# Shaping a minibinder against Alba

A protein surface that mixes charged, polar and greasy groups sets a binder two tasks at once. It must cover nonpolar side chains closely enough to exclude water, and it must supply new partners for any polar groups that lose their water in the process. Here that problem was posed by the DNA/RNA-binding protein Alba, and the candidate was an 85-residue minibinder.

Target sequence: MSERRVIFVGKKPLHAYVRAVVKAMEDGDRELQLVARGATISRAVDVAEVCRRRNGHIAQGLPETVNIQHLTCESEEVDGENGARTVSVIRIDLEGVGDVPTAQED

Starting binder: SAELKAYGITDDQREELKDNLINYELLSNLGTIRPDRREEAEETERKIMAMIRSFTPAQLEALVRNLRYEGLRQIFLSIIGKVYN

Computed backbone of the complex, before any changes:
Amino acid sequence: MSERRVIFVGKKPLHAYVRAVVKAMEDGDRELQLVARGATISRAVDVAEVCRRRNGHIAQGLPETVNIQHLTCESEEVDGENGARTVSVIRIDLEGVGDVPTAQED
Amino acid sequence: SAELKAYGITDDQREELKDNLINYELLSNLGTIRPDRREEAEETERKIMAMIRSFTPAQLEALVRNLRYEGLRQIFLSIIGKVYN
Repeated sequence: MSERRVIFVGKKPLHAYVRAVVKAMEDGDRELQLVARGATISRAVDVAEVCRRRNGHIAQGLPETVNIQHLTCESEEVDGENGARTVSVIRIDLEGVGDVPTAQED
Repeated sequence: SAELKAYGITDDQREELKDNLINYELLSNLGTIRPDRREEAEETERKIMAMIRSFTPAQLEALVRNLRYEGLRQIFLSIIGKVYN
């Protein structure tokens, strides 16, 4: 039983992560998880919203519907120069439903 | 494309411009209600403007002809107008 495909959202431009989601769902990974820590949490939320709203031309390659199925927040300890530090982590579960879009009726 | 190569536009330059236009589109859509994304869109726009200034008018015309997606083409034309007004 495999886990969801995981995409770690870092400091690359927003479009890079949106492309990664599109590619994953084109490859058949219809359930995936965005994971981000600290300052990049807002970028992960942006990626999820771009995909859910299908905003922008590269998002048009997504399945007909992209849902946010679950969202969890947690804290993780990481080692720092002055001892352990806590960082915020978000995990956003995305699901793609339906076919890749085809030409509309008119 | 062969046309862009004939005008001295490298594949790297074309891809960088396209990536910046895509990024600008995404950020601008988010930025209608989010000031921090609007600021990022403006930063991306400045990168596009710098690229526009690095091309000759003939190169810009060739780039416009070779953008296949209307949305990106209109964004590019709009920013070109800002550079030269």

All structures and binding effects described here were computed, not measured. Each mutant was built from the running best and compared with it, and mutations always refer to the binder.

## 1. L30→R

L30, in the binder's helix 2, had no assignable partners, because the starting design could not be placed reliably on Alba. The prediction for L30→R was essentially no change in binding. The arginine found no lasting contact, so its new charge apparently had nothing to pair with. The starting design remained the running best.

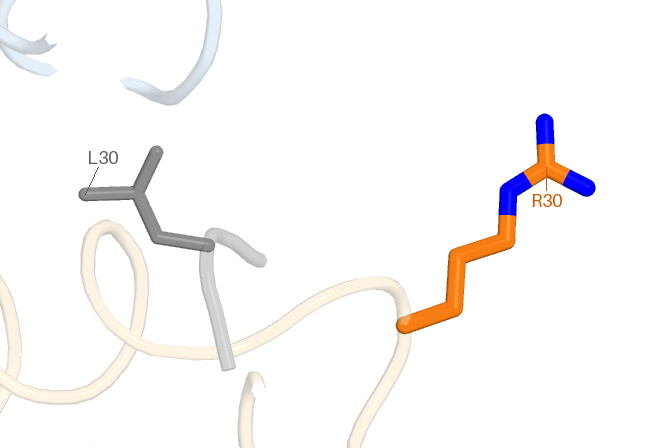
L30→R, with the old binder laid onto the new pose, the old side chain gray and the new one orange; target residues, blue in these close-ups, are too distant to be drawn here. The close-ups each come from a single predicted structure, whose polar contacts are dashed; the text follows the consensus of the predictions, so the two can differ.

## 2. Y69→R

Y69 lay in a binder loop, its partners likewise unknown. Under Y69→R, predicted affinity went down. Trading the aromatic ring for a flexible cation left the placement uncertain, so no particular contact could be blamed. The tyrosine stayed.

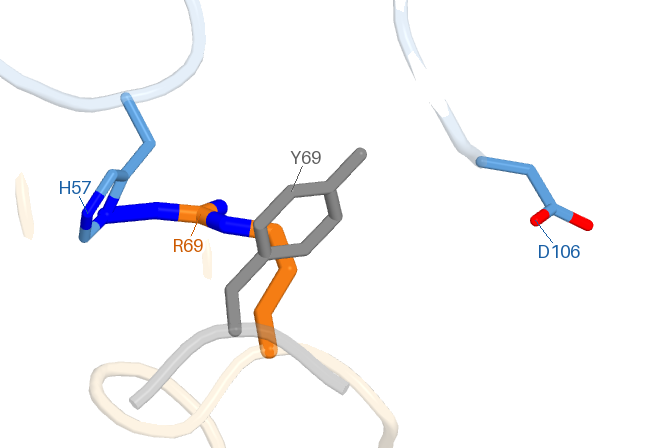
Y69→R, shown with target residues H57 and D106.

## 3. R68→K

The neighboring loop residue, R68, also had no defined contacts. When R68→K was applied, modelled binding stayed about flat. The swap preserved the positive charge and did not settle the binder's position. It was not kept.

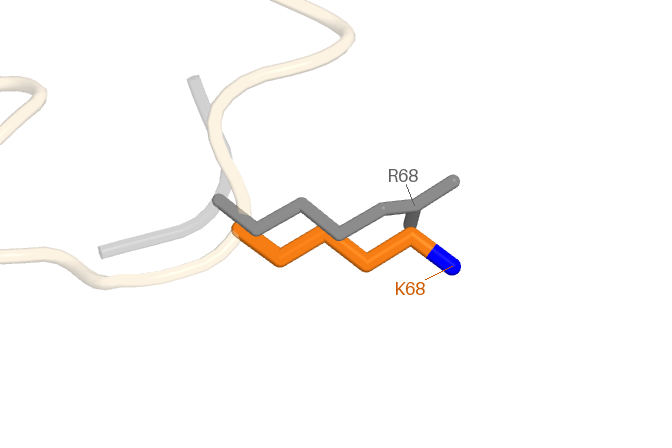
R68→K, with no target residue near enough to be drawn.

## 4. E25→Y

E25 was an acidic residue in helix 2 of the still unplaced binder. E25→Y gave a predicted worse binder. A large neutral ring had replaced a carboxylate, but without a trustworthy complex the cause remained open. The glutamate stayed.

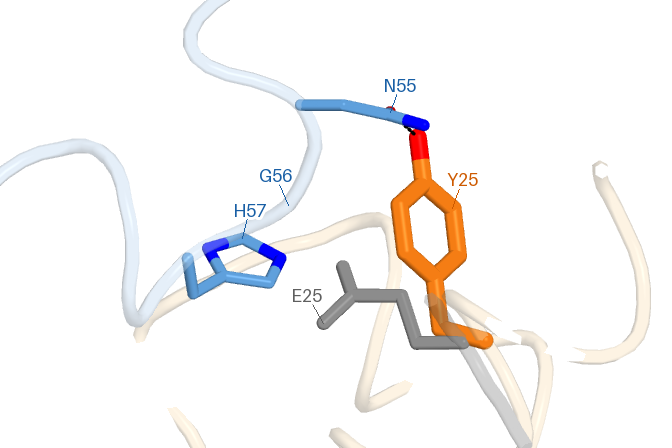
E25→Y, shown with target residues N55, G56 and H57.

## 5. I22→W, N23→F and E25→N

These mutations added two aromatic rings to helix 2 and removed a charge, all at positions without established partners. Under the three together, computed affinity fell. The binding arrangement was again unresolved, and the loss could not be divided among them. None was carried forward.

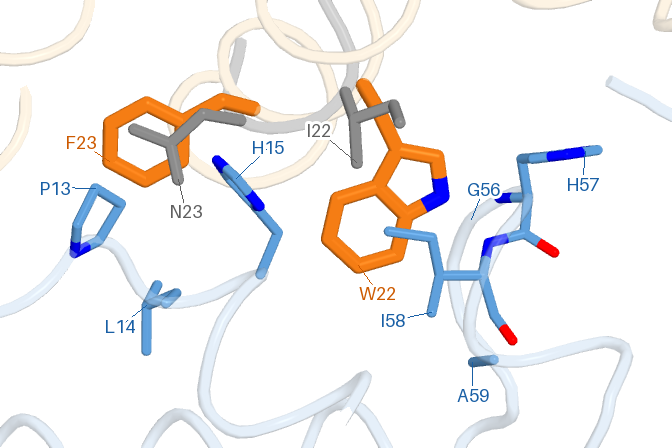
I22→W and N23→F, shown with target residues P13 to H15 and G56 to A59.

## 6. E15→Q, A50→K and Y69→N

This mutant altered helix 2, helix 3 and the loop at position 69, where none of the old residues had known contacts. With all three applied, predicted binding went up.

The binder now took a definite position. Its N69 rested against the target's H57, its Q15 only grazed the target's R19, and its K50 had no persistent partner. A compact amide may have suited the space beside the histidine better than tyrosine or arginine, but N69 was never tested alone, so the credit belonged to the set. This mutant became the running best.

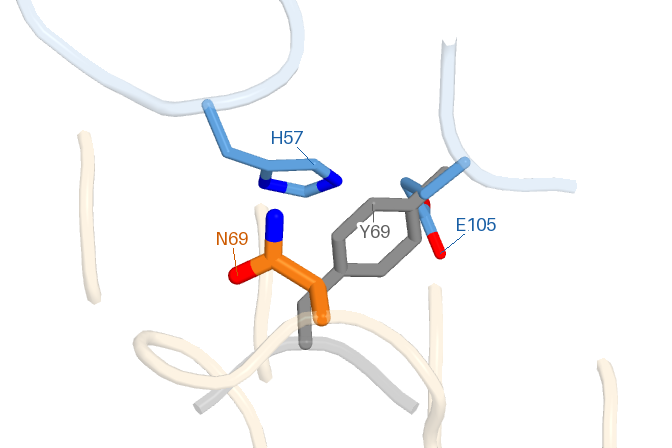
Y69→N, shown with target residues H57 and E105.

## 7. A41→L

A41, in helix 3, made no regular contact with Alba. The prediction for A41→L was a far better binder.

The leucine did not engage the target either, but its neighbors changed. The binder's D36 gained a hydrogen bond to the target's S42, and its E40 gained one to the backbone of the target's L14. The binder's R37 also lost an unfavorable approach to the like-charged target residue R43. Leucine may have improved packing within the binder and so positioned helix 3 more favorably. The mutation joined the running best.

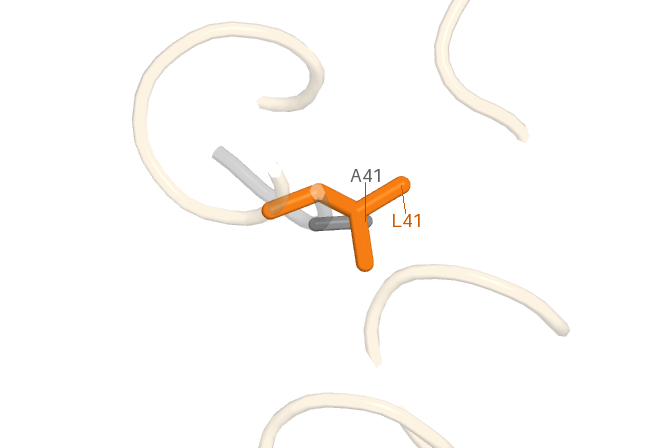
A41→L, with no target residue within drawing range.

## 8. E25→F, L26→M and R37→K

The binder's E25 lay against the target's G56 and H57 and hydrogen-bonded to the H57 backbone. Its L26 nestled among the target's L14, H15, V18 and V50, while its R37 formed a salt bridge with the target's D46. Under these three mutations, predicted affinity dropped sharply.

The complex lost its defined arrangement. Phenylalanine could not replace the carboxylate's hydrogen bond, and methionine and lysine changed the shapes of their predecessors, so any of them could have contributed. The mutant was discarded.

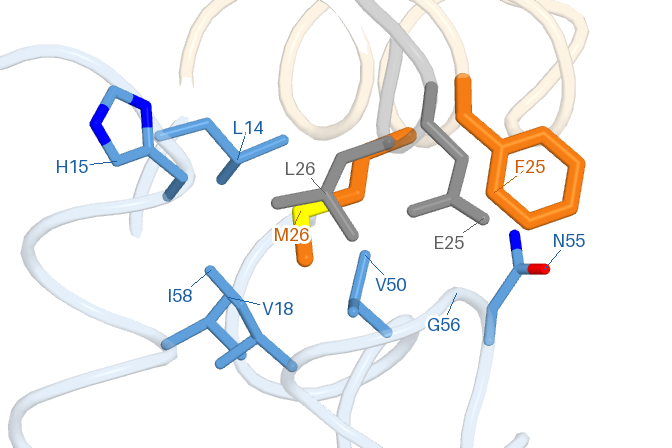
L26→M and E25→F, shown with target residues L14, H15, V18, V50, N55, G56 and I58.

## 9. E25→S

Here E25 alone was changed, with its hold on the target's G56 and H57. When E25→S was applied, modelled binding went down steeply.

Serine kept no stable contact, and the binder's N29 lost its hydrogen bond to the target's N55, although the binder's L26 gained packing against the target's I58. Serine was probably too short to reach this target loop. The running best was unchanged.

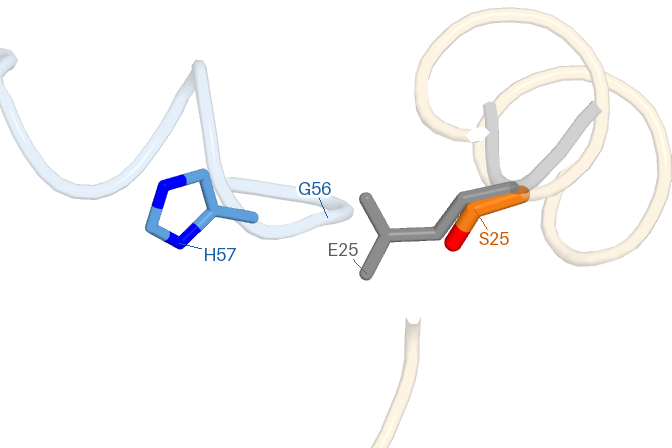
E25→S, shown with target residues G56 and H57.

## 10. L27→K

The binder's L27, in helix 2, leaned on the target's L14. L27→K yielded a much worse binder in the prediction. No dependable placement survived. Pairing two leucines shields nonpolar surface from water, whereas lysine probably brought a charge to a spot that could not compensate for it. The leucine was retained.

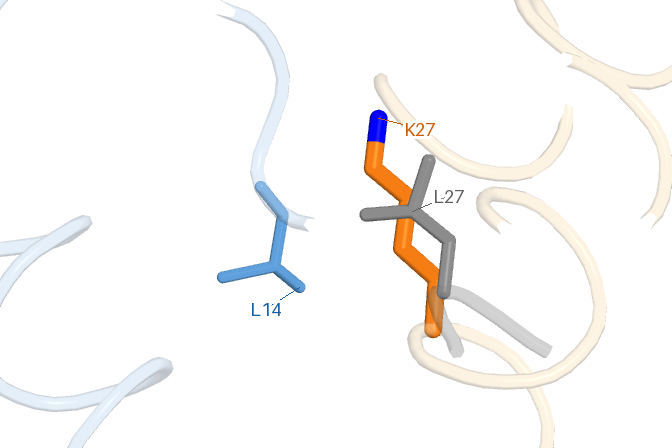
L27→K, shown with target residue L14.

## 11. E25→D

This mutation shortened E25 by one methylene group, keeping the carboxylate that bonded to the target's H57 backbone. Under E25→D, computed affinity went down by a large margin.

Aspartate preserved that bond and the packing on the target's G56 and H57, but other contacts shifted. The binder's I22, L27 and N29 lost the target's H57, L14 and N55, respectively. Its L26 gained the target's I58, and its R37 bonded to the target's S42 but came close to the like-charged R43. The shorter side chain may have pulled the binder out of register to keep its own bond. Glutamate stayed.

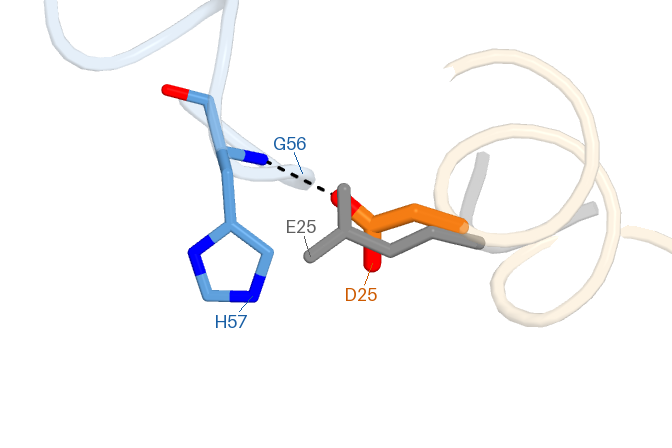
E25→D, shown with target residues G56 and H57.

## 12. D19→N, L30→F and D36→T

The binder's D19 touched the target's H15 and formed a salt bridge with its R19. The binder's L30 covered the target's D46 and V50, and its D36 hydrogen-bonded to the target's S42. With the three mutations applied, predicted binding fell heavily.

N19 still touched H15 but held R19 by a hydrogen bond instead, F30 additionally reached the target's L14, and T36 lost steady contact. The binder's L27 and E40 lost their packing and hydrogen bond, respectively, with the target's L14, and the binder's R37 approached the target's R43. Weaker charge pairing and crowding by the ring were both plausible, but inseparable. None was kept.

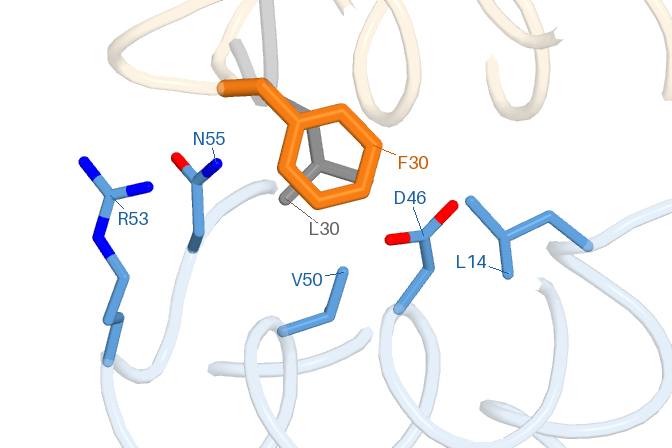
L30→F, shown with target residues L14, D46, V50, R53 and N55.

## 13. L72→K

L72, in the binder's helix 5, sat against the target's H57. The prediction for L72→K was a far worse binder.

Lysine instead formed a salt bridge and a backbone hydrogen bond with the target's D106. The binder's I22 and E25 also lost their packing on H57, while its L26 gained the target's I58. An ion pair at the target's probably mobile chain end seemed a poor exchange for enclosing the histidine. The mutation was dropped.

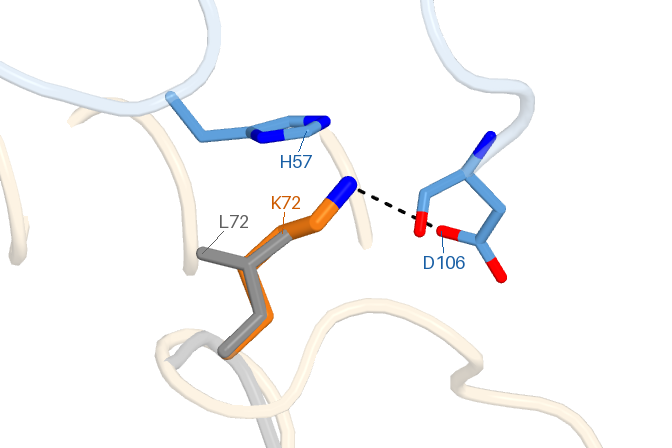
L72→K, shown with target residues H57 and D106.

## 14. L30→M

This mutant changed only L30, which lay over the target's D46 and V50. Under L30→M, modelled affinity declined sharply.

Methionine kept both partners and added the target's L14, so the contacts did not explain the loss. Leucine's branched, less flexible shape may have fitted better. Arginine had been tolerated here, but in a design with no settled interface to disrupt. L30 stayed.

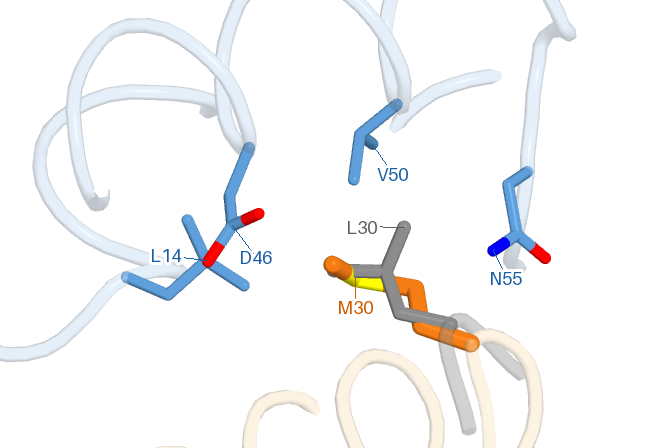
L30→M, shown with target residues L14, D46, V50 and N55.

## 15. L72→H

A polar ring now replaced the leucine that rested on the target's H57. When L72→H was applied, predicted binding went down greatly.

The new histidine still touched H57, but the binder's I22 no longer did. As with lysine, the substitution seemed to disturb the joint packing of helices 2 and 5 around that target residue. The running best kept its leucine.

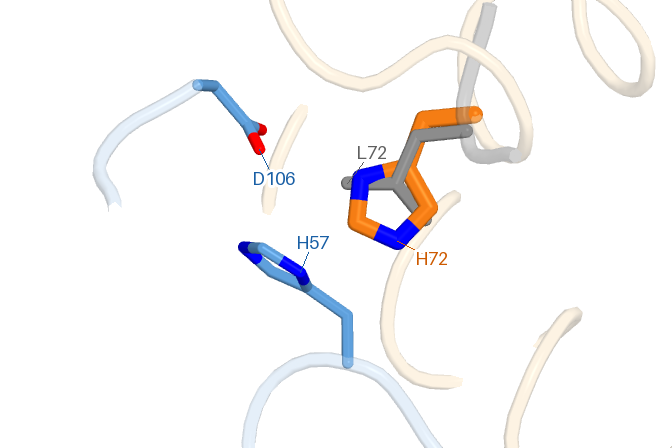
L72→H, shown with target residues H57 and D106.

## 16. D19→L, E25→L and L26→S

In helix 2, D19 paired with the target's R19, E25 held the target's H57 backbone, and L26 covered the target's L14, H15, V18 and V50. Together these mutations gave a predicted much worse binder.

The binder could no longer be placed with confidence. Nonpolar groups stood where polar partners had been needed, and a small hydroxyl faced the greasy patch. Each mismatch was a plausible cause, and the set was rejected.

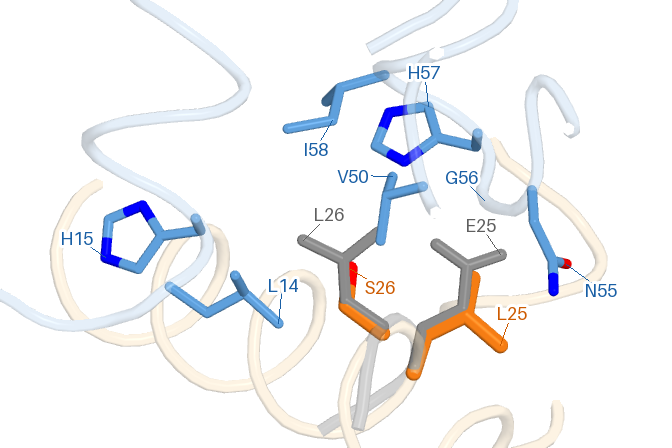
L26→S and E25→L, with the mutant laid onto the earlier design's pose, shown with target residues L14, H15, V50 and N55 to I58.

## 17. E25→L, E40→F and L72→D

The binder's E25 and L72 both engaged the target's H57. Its E40, in helix 3, bonded to the target's L14 backbone and formed a salt bridge with the target's R43. Under this combination, computed affinity fell steeply.

L25 merely brushed H57, F40 only lay against R43, and the binder's L26 lost the target's V18. D72 both touched H57 and hydrogen-bonded to it. That new bond apparently could not offset the lost glutamate interactions, though individual effects were unresolved. The running best stood.

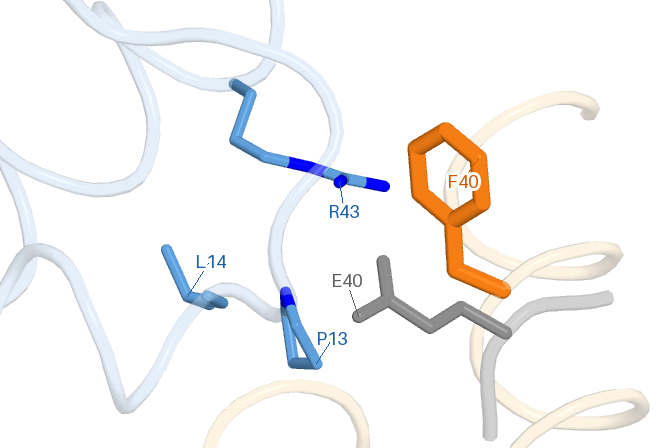
E40→F, shown with target residues P13, L14 and R43.

## 18. R34→Y

R34, in the loop between the binder's helices 2 and 3, formed a salt bridge with the target's D46. With R34→Y applied, predicted binding went down.

Tyrosine found no lasting partner, and the binder's D36 lost its hydrogen bond to the target's S42. The ion pair had probably also steadied the start of helix 3. Arginine was retained.

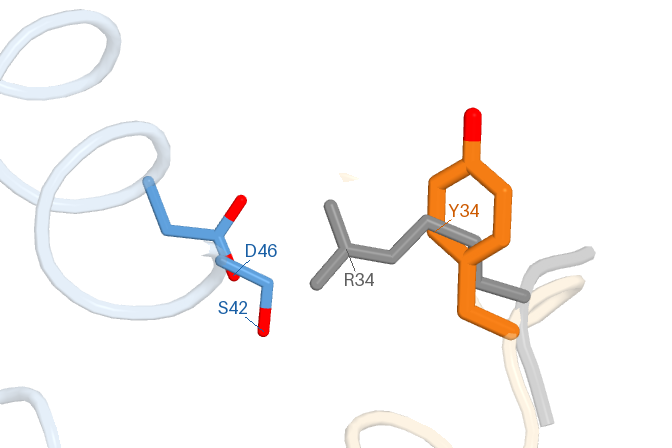
R34→Y, shown with target residues S42 and D46.

## What Alba asks of a binder

The overall best was mutant 7, carrying E15→Q, A41→L, A50→K and Y69→N. It had a confidently modelled interface and was predicted to bind far better than the starting design.

Final binder: SAELKAYGITDDQRQELKDNLINYELLSNLGTIRPDRREELEETERKIMKMIRSFTPAQLEALVRNLRNEGLRQIFLSIIGKVYN

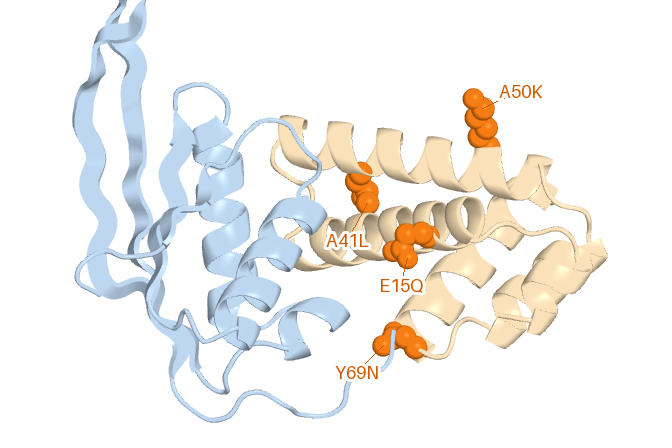
The final complex, with the target pale blue, the binder pale orange and the side chains that differ from the start as orange spheres.

The predictions favored a nonpolar center on helix 2, with binder leucines 26, 27 and 30 covering the patch formed by the target's L14, V18 and V50. They also favored surrounding the target's H57 with the binder's I22, N69 and L72, while a full-length glutamate at binder position 25 reached its backbone.

Around this center, the favored design matched charges: binder D19 to target R19, binder E40 to target R43, and binder R34 and R37 to target D46. The binder's K18 paired with the target's D106, although it was never varied. Further hydrogen bonds joined binder N23 to the backbone of target L14 and H15, binder N29 to target N55, and binder D36 to target S42. Behind the interface, leucine was favored over alanine at binder position 41.

The predictions disfavored shortening the binder's E25, putting polar side chains at its positions 27 or 72, replacing its L30 even with methionine, and removing its charge at position 34. They also suggested keeping the binder's R37 away from the target's R43. Above all, they favored preserving the fit of the whole interface over gaining a single new contact.